Nanobody design against sporulation protein YabP

The target is sporulation protein YabP from unclassified Eubacteriales, possibly a single domain of it.

Target sequence: MVVNEKREAAVKHNISMDNRQRFSASGIVEVISFEESVIIIDTKQGVLVIKGKNLHIDKLNLETSEIELNGQIDSLTYNSNPKRKTKGFIKSLFK

Starting nanobody, numbered sequentially along the chain: EVQLVESGGGVVQPGGSLRLSCVASRISNGKSVRAWYRQTPGNQRDWLATIFGPGLFYYADSVKGRFTVSRDNAKNTVYLQMNSLRPEDTALYYCRDSIGHYWGQGTLVTVSS

A model of the two together, with the target as the first chain:
């Protein structure tokens, strides 16, 4: 059924990381911010903050909800708090 | 206080071109992420393109080669150049600032003969 396929085709959020250098994810809603030391991604499971060095987005396709990036990855942190805390965090990055 | 205003929509024949503009009312971030989306009645907004920082561009496969984004930092403006327009490109086109989660009001593009 087309309706059931649309619901089942909702992309789940997966991540993989090779040697803390290559990171791939699905279930991406959008990229909120991109700098060489921090990438902030809105995902279906919450806002994900990736910190590191020399971060580069190699592939981004929001039709398929996928991202690939490379660099030196230091941390992955989900900001799972309600939108208010996420907005405060984002605002502090852009003051 | 930050508003996004899209403009440049209109009626165009198939094969034609349009350039949409998105201007922010205030400079709020030096590294804002801007994106273009479109929406047809009854459907979710479809992602078209994202522009990061000084010139990184990503496009949906459905518009790659026909649509081009650009920015003019002095005018706080992002553009969407649409070429080789088709009837299925008829939609309300939105600009988005992902950092602040802002949307514009949209500008209508109609592609018909």
């Amino acid at each position: 059924m087309v309706v059931n396929e649309k619901r089942e085709a909702a992309v789940k959020h997966n991540i993989s990381m090779d040697n803390r250098q290559r990171f791939s994810a699905s279930g991406i809603v959008e990229v909120i911010s991109f700098e060489e030391s921090v990438i902030i991604i809105d995902t279906k499971q919450g806002v994900l903050v990736i910190k590191g060095k020399n971060l580069h987005i190699d592939k981004l396709n929001l039709e398929t909800s996928e991202i690939e990036l490379n660099g030196q990855i230091d941390s992955l942190t989900y900001n799972s708090n309600p939108k208010r805390k996420t907005k405060g965090f984002i605002k502090s990055l852009f003051k | 206080e930050v508003q996004l205003v899209e403009s440049g929509g209109g009626v165009v024949q198939p094969g034609g071109s349009l350039r949409l503009s998105c201007v922010a009312s205030r400079i709020s971030n030096g590294k804002s992420v801007r994106a273009w989306y479109r929406q047809t009645p009854g459907n979710q907004r479809d992602w078209l393109a994202t522009i990061f920082g000084p010139g990184l561009f990503y496009y949906a496969d459905s518009v790659k080669g026909r649509f081009t984004v650009s920015r003019d930092n002095a005018k706080n403006t992002v553009y969407l150049q649409m070429n080789s327009l088709r009837p299925e490109d008829t939609a309300l086109y939105y600009c988005r600032d992902s950092i602040g989660h802002y949307w514009g009001q949209g500008t209508l593009v109609t592609v018909s003969s």

All structures and binding effects described here come from computation, not from measurement.

1. What happens when the nanobody takes N29F in CDR1 and I99N in CDR3? Result: The modelled interaction gets much weaker. N29 has no steady contact with the target, I99 only grazes target I32, and the variant cannot be placed on the target with confidence. These sparse contacts do not explain the drop, and neither mutation can be singled out. The starting design remains the baseline.

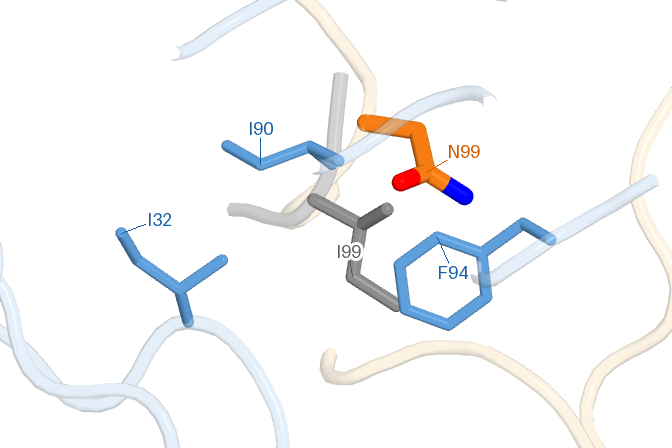
I99N, overlaid on the earlier design's pose, with the old side chain gray, the new one orange and target I32, I90 and F94 blue. Dashes in these pictures mark polar contacts in a single prediction; the text follows the consensus of the predictions, so the two can differ.

2. How do Y58F in CDR2 and S98A in CDR3 fare together? Result: Predicted affinity is far lower. In the baseline, Y58 hydrogen-bonds to the backbone of target I57 and rests against I57 and L60, while S98 hydrogen-bonds to target E30 and touches I32. Each mutation removes a hydroxyl, and no reliable pose emerges. Lost hydrogen bonding is a plausible cause, at either site or both.

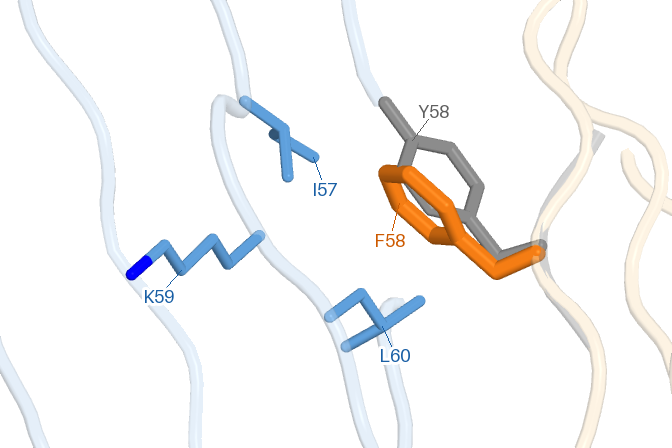
Y58F, overlaid on the earlier pose, with target I57, K59 and L60.

3. What does Y58I do alone? Result: It underperforms the baseline in silico, and its binding geometry is uncertain. Isoleucine is hydrophobic, but it has neither tyrosine's broad ring to cover target I57 and L60 nor its hydroxyl to reach the backbone. Together with step 2, this suggests that a nonpolar side chain is not enough here.

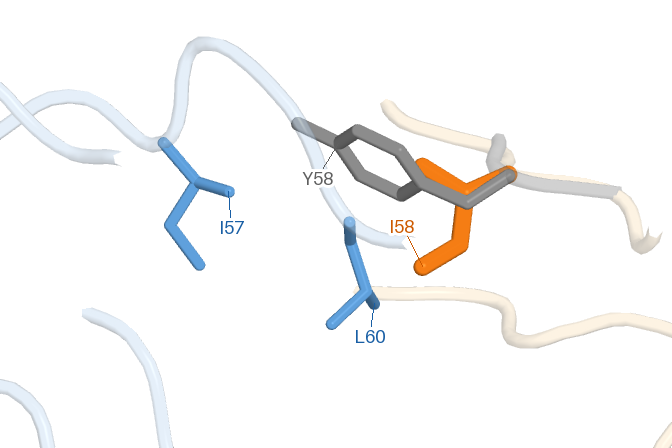
Y58I, overlaid on the earlier pose, with target I57 and L60.

4. What is the effect of S98Y? Result: Predicted affinity falls sharply, and the model finds no dependable placement. Tyrosine retains a hydroxyl but carries it much farther from the backbone. The spot beside target E30 and I32 probably calls for a short hydrogen-bond donor such as the original serine.

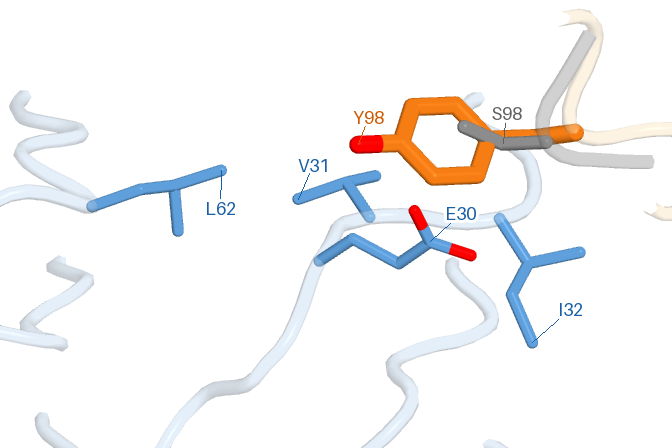
S98Y, overlaid on the earlier pose, with target E30, V31, I32 and L62.

5. What follows from pairing S28G in CDR1 with S98L? Result: The modelled interaction gets weaker, with the pose left in doubt. S28 has no lasting target contact, whereas leucine at 98 cannot reproduce serine's hydrogen bond to target E30. That fits the other replacements of S98, though glycine may also contribute by loosening CDR1.

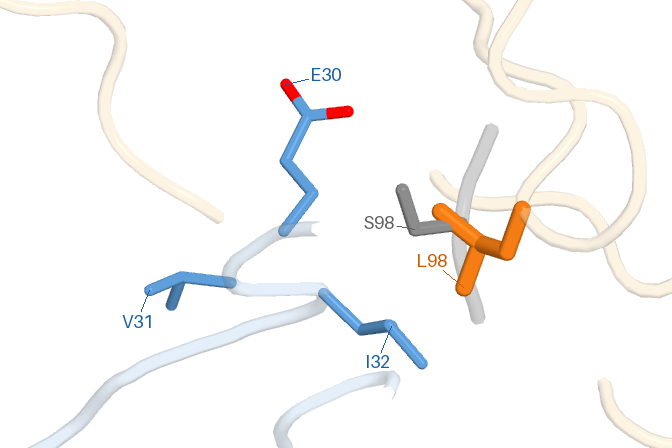
S98L with target E30, V31 and I32.

6. How does the conservative mutation I99L compare? Result: The variant underperforms in silico and has no trustworthy pose. The baseline's faint contact between I99 and target I32 offers little explanation. Leucine is equally hydrophobic but branches farther out, so the shape of the side chain may matter to CDR3.

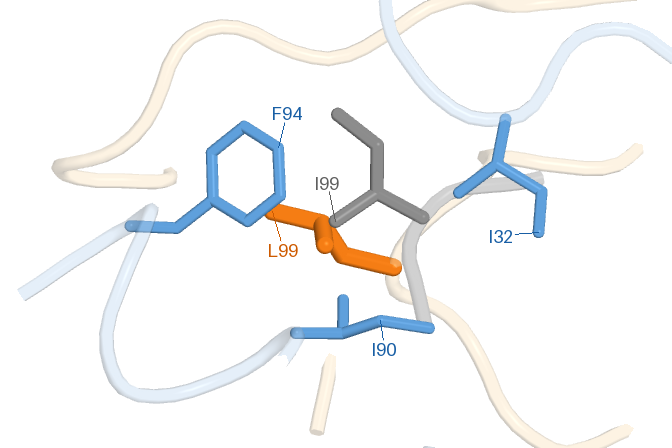
I99L, overlaid on the earlier pose, with target I32, I90 and F94.

7. What about T50L in CDR2 with R96P in CDR3? Result: This pair leaves predicted affinity far lower and the complex poorly defined. T50 sits against target L60, and R96 forms a salt bridge with target E30. Proline removes that charge and constrains the backbone, while leucine may crowd L60. Either could be responsible.

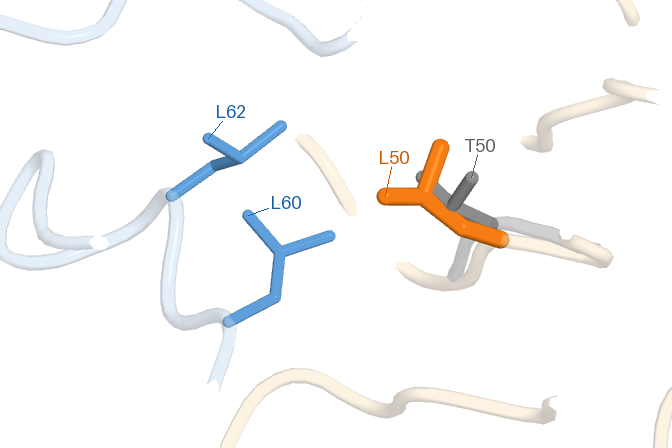
T50L, overlaid on the earlier pose, with target L60 and L62.

8. What does K31Y in CDR1 change? Result: The modelled interaction weakens, and no clear pose is found. K31 lies against target E35 and forms a salt bridge with it. Tyrosine offers surface for packing but no positive charge, which suggests that the charge is what suits this acidic neighbor. The baseline is still the starting design.

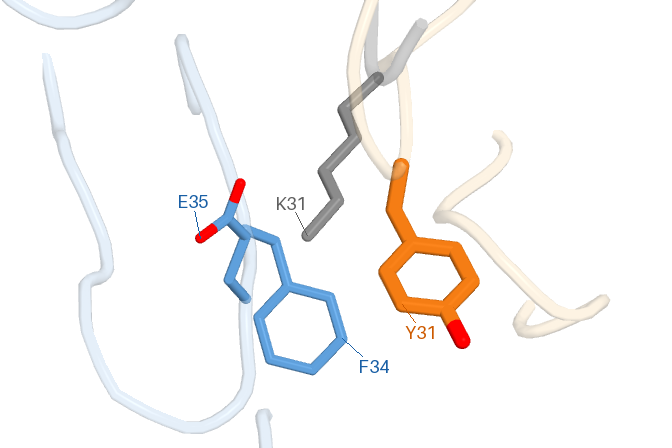
K31Y with target F34 and E35.

9. How does the design respond to F52L in CDR2? Result: Predicted affinity is far higher. F52 contacts a hydrophobic patch formed by target V31, F34, I57 and L60. Leucine keeps the first three and gives up L60, so added contact does not explain the gain. A smaller, more flexible side chain may settle into the patch more easily than a rigid ring. F52L enters the baseline.

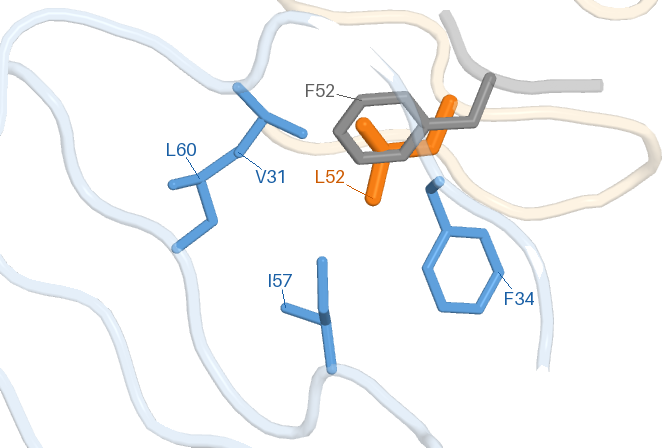
F52L with target V31, F34, I57 and L60.

10. On this baseline, what does I99T do? Result: It underperforms by a wide margin in silico, without a convincing pose. I99 only brushes target I32 and K87, so the contacts again explain little. Threonine branches like isoleucine but is smaller and more polar. Read alongside I99L, this hints that both shape and hydrophobic bulk count.

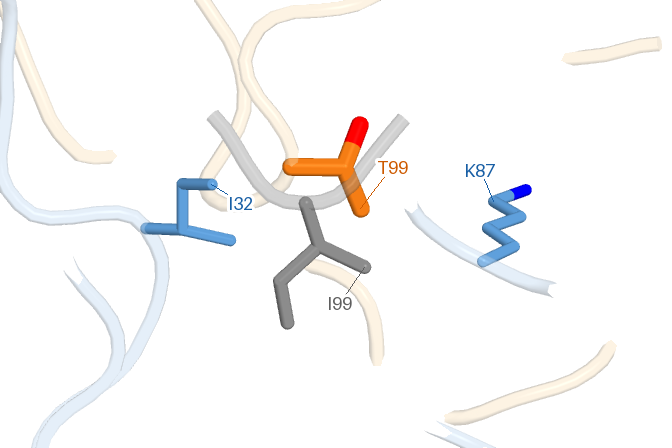
I99T, overlaid on the earlier pose, with target I32 and K87.

11. What comes of F57T in CDR2 plus G100D in CDR3? Result: The modelled interaction gets stronger. Nanobody position 57 has no steady target contact before or after. G100 scarcely reaches target K87, whereas D100 lies against this helix residue and forms a salt bridge with it. CDR2 contacts also shift: P54 now touches target F34, L56 leaves it, and L52 loses target V31. The new charge pair is an appealing explanation, but the step does not separate the mutations. Both are carried forward.

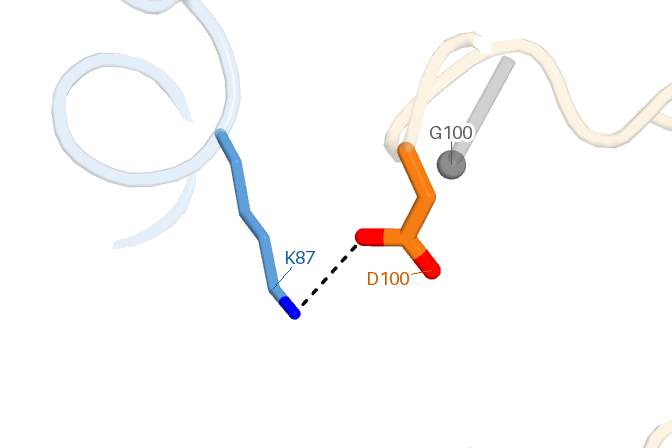
G100D with target K87.

12. How do V33S in CDR1 and L52Y fare? Result: Predicted affinity drops far below the baseline, and the variant's placement is unreliable. Nanobody V33 normally covers target V31, I32 and S33, while L52 rests on target F34. Serine reduces the nonpolar surface at one site, and tyrosine brings a bulky ring and a hydroxyl to the other. Both could disturb the hydrophobic fit.

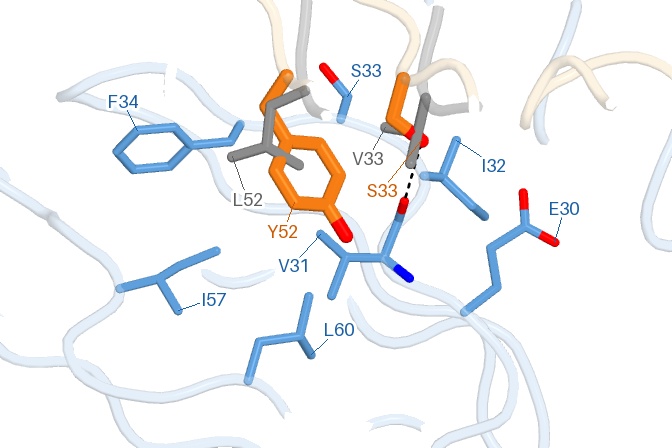
L52Y and V33S with target E30, V31, I32, S33, F34, I57 and L60.

13. What happens with T50P? Result: The modelled interaction gets much weaker, and no secure pose remains. Threonine contacts target L60. Proline is similar in size but lacks a backbone NH and restricts the chain, so it may distort the start of CDR2.

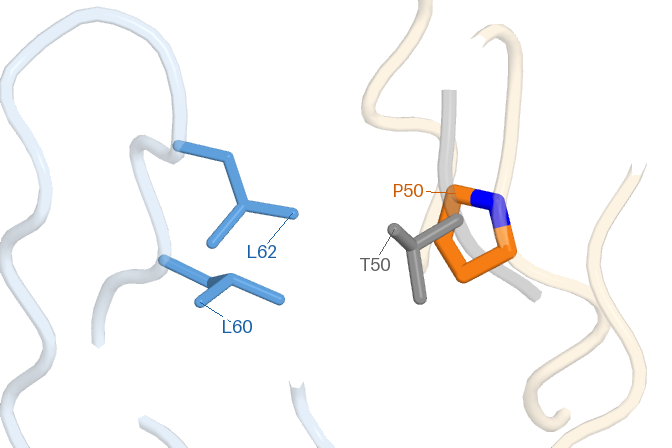
T50P with target L60 and L62.

14. What if L52Y is combined with R96K? Result: The variant heavily underperforms in silico. Yet Y52 still touches target F34, and K96 keeps the salt bridge to target E30. Nanobody L56 replaces P54 against F34, and H101 gains a hydrogen bond to E30. These contacts do not account for the loss. Tyrosine at 52 is shared with step 12, which makes it a suspect, but it is never tested alone.

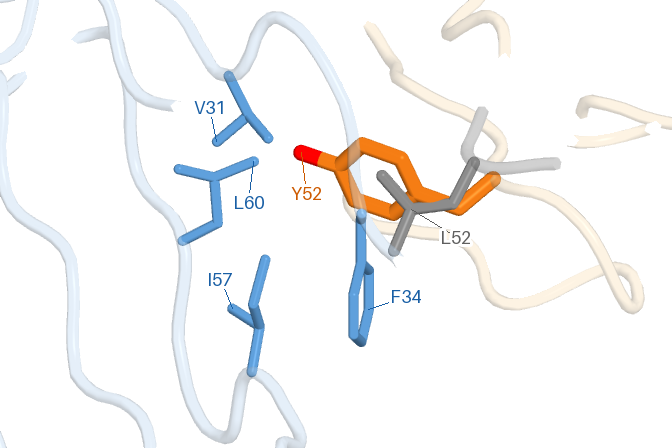
L52Y with target V31, F34, I57 and L60.

15. How does T50S with the reversion L52F compare? Result: Predicted affinity is lower. F52 reaches target V31, F34, I57 and L60 again, but S50 loses threonine's contact with L60. Nanobody V33 lets go of target I32 and S33, S98 trades its hydrogen bond with target E30 for one to the I32 backbone, and S62 gains one to target E63. As in step 9, broader contact from the ring does not bring a better outcome, although T50S may share the cost.

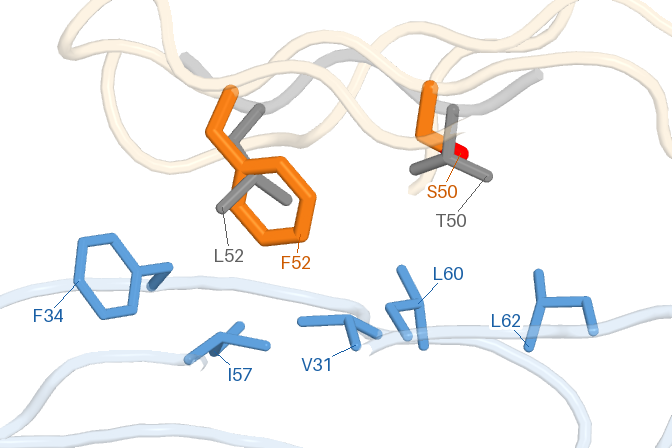
L52F and T50S with target V31, F34, I57, L60 and L62.

16. What does L56K in CDR2 do? Result: It outperforms the baseline in silico. L56 has no steady target contact at this stage, whereas lysine hydrogen-bonds to the backbone of target I57. Nanobody Y58 also gains contact with target K59. A long side chain with a polar tip probably suits the edge of this strand better than an idle leucine. The mutation is kept.

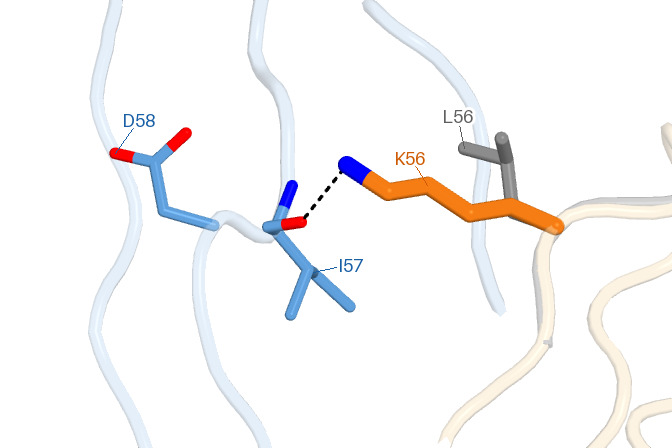
L56K with target I57 and D58.

The best design carries F52L, L56K, F57T and G100D. It far outperforms the starting nanobody in silico, and its interface is predicted with confidence.

Final nanobody: EVQLVESGGGVVQPGGSLRLSCVASRISNGKSVRAWYRQTPGNQRDWLATILGPGKTYYADSVKGRFTVSRDNAKNTVYLQMNSLRPEDTALYYCRDSIDHYWGQGTLVTVSS

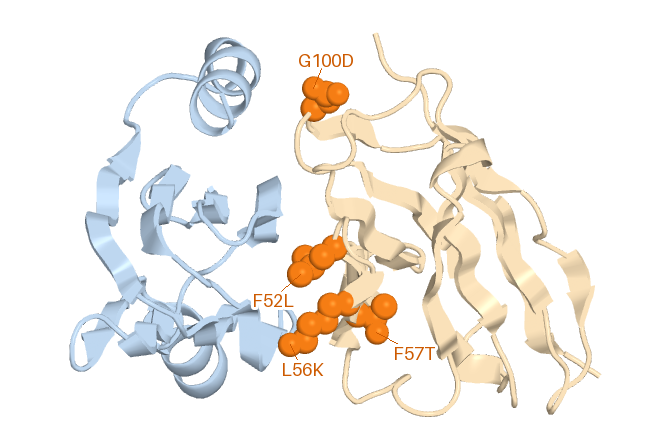
The final complex, with the target pale blue, the nanobody pale orange and side chains that differ from the start as orange spheres.

What does this target want from a binder? The predictions favor compact nonpolar side chains over its hydrophobic strand surface: nanobody V33 on target V31, I32 and S33, L52 on F34 and I57, P54 on F34, and T50 on L60. Leucine at 52 has the most direct support. Isoleucine, which finally contacts target I32 and I90, is preferred at 99. Framework W47, A60 and D61 extend the interface across target N61 to E63, though they are untested and D61 sits near the like charge of E63.

Around this core, the predictions favor matched polar groups. Nanobody K31 pairs with target E35, R96 with E30, and D100 with K87. A small hydroxyl at 98 bonds to target E30 and the V31 backbone, while K56 and Y58 both bond to the backbone of target I57.

The predictions argue against proline at 50, bulk at 98, losing the charge at 31, and replacing Y58 or I99. Aromatic rings at 52 also look unfavorable, although tyrosine appears there only alongside other mutations.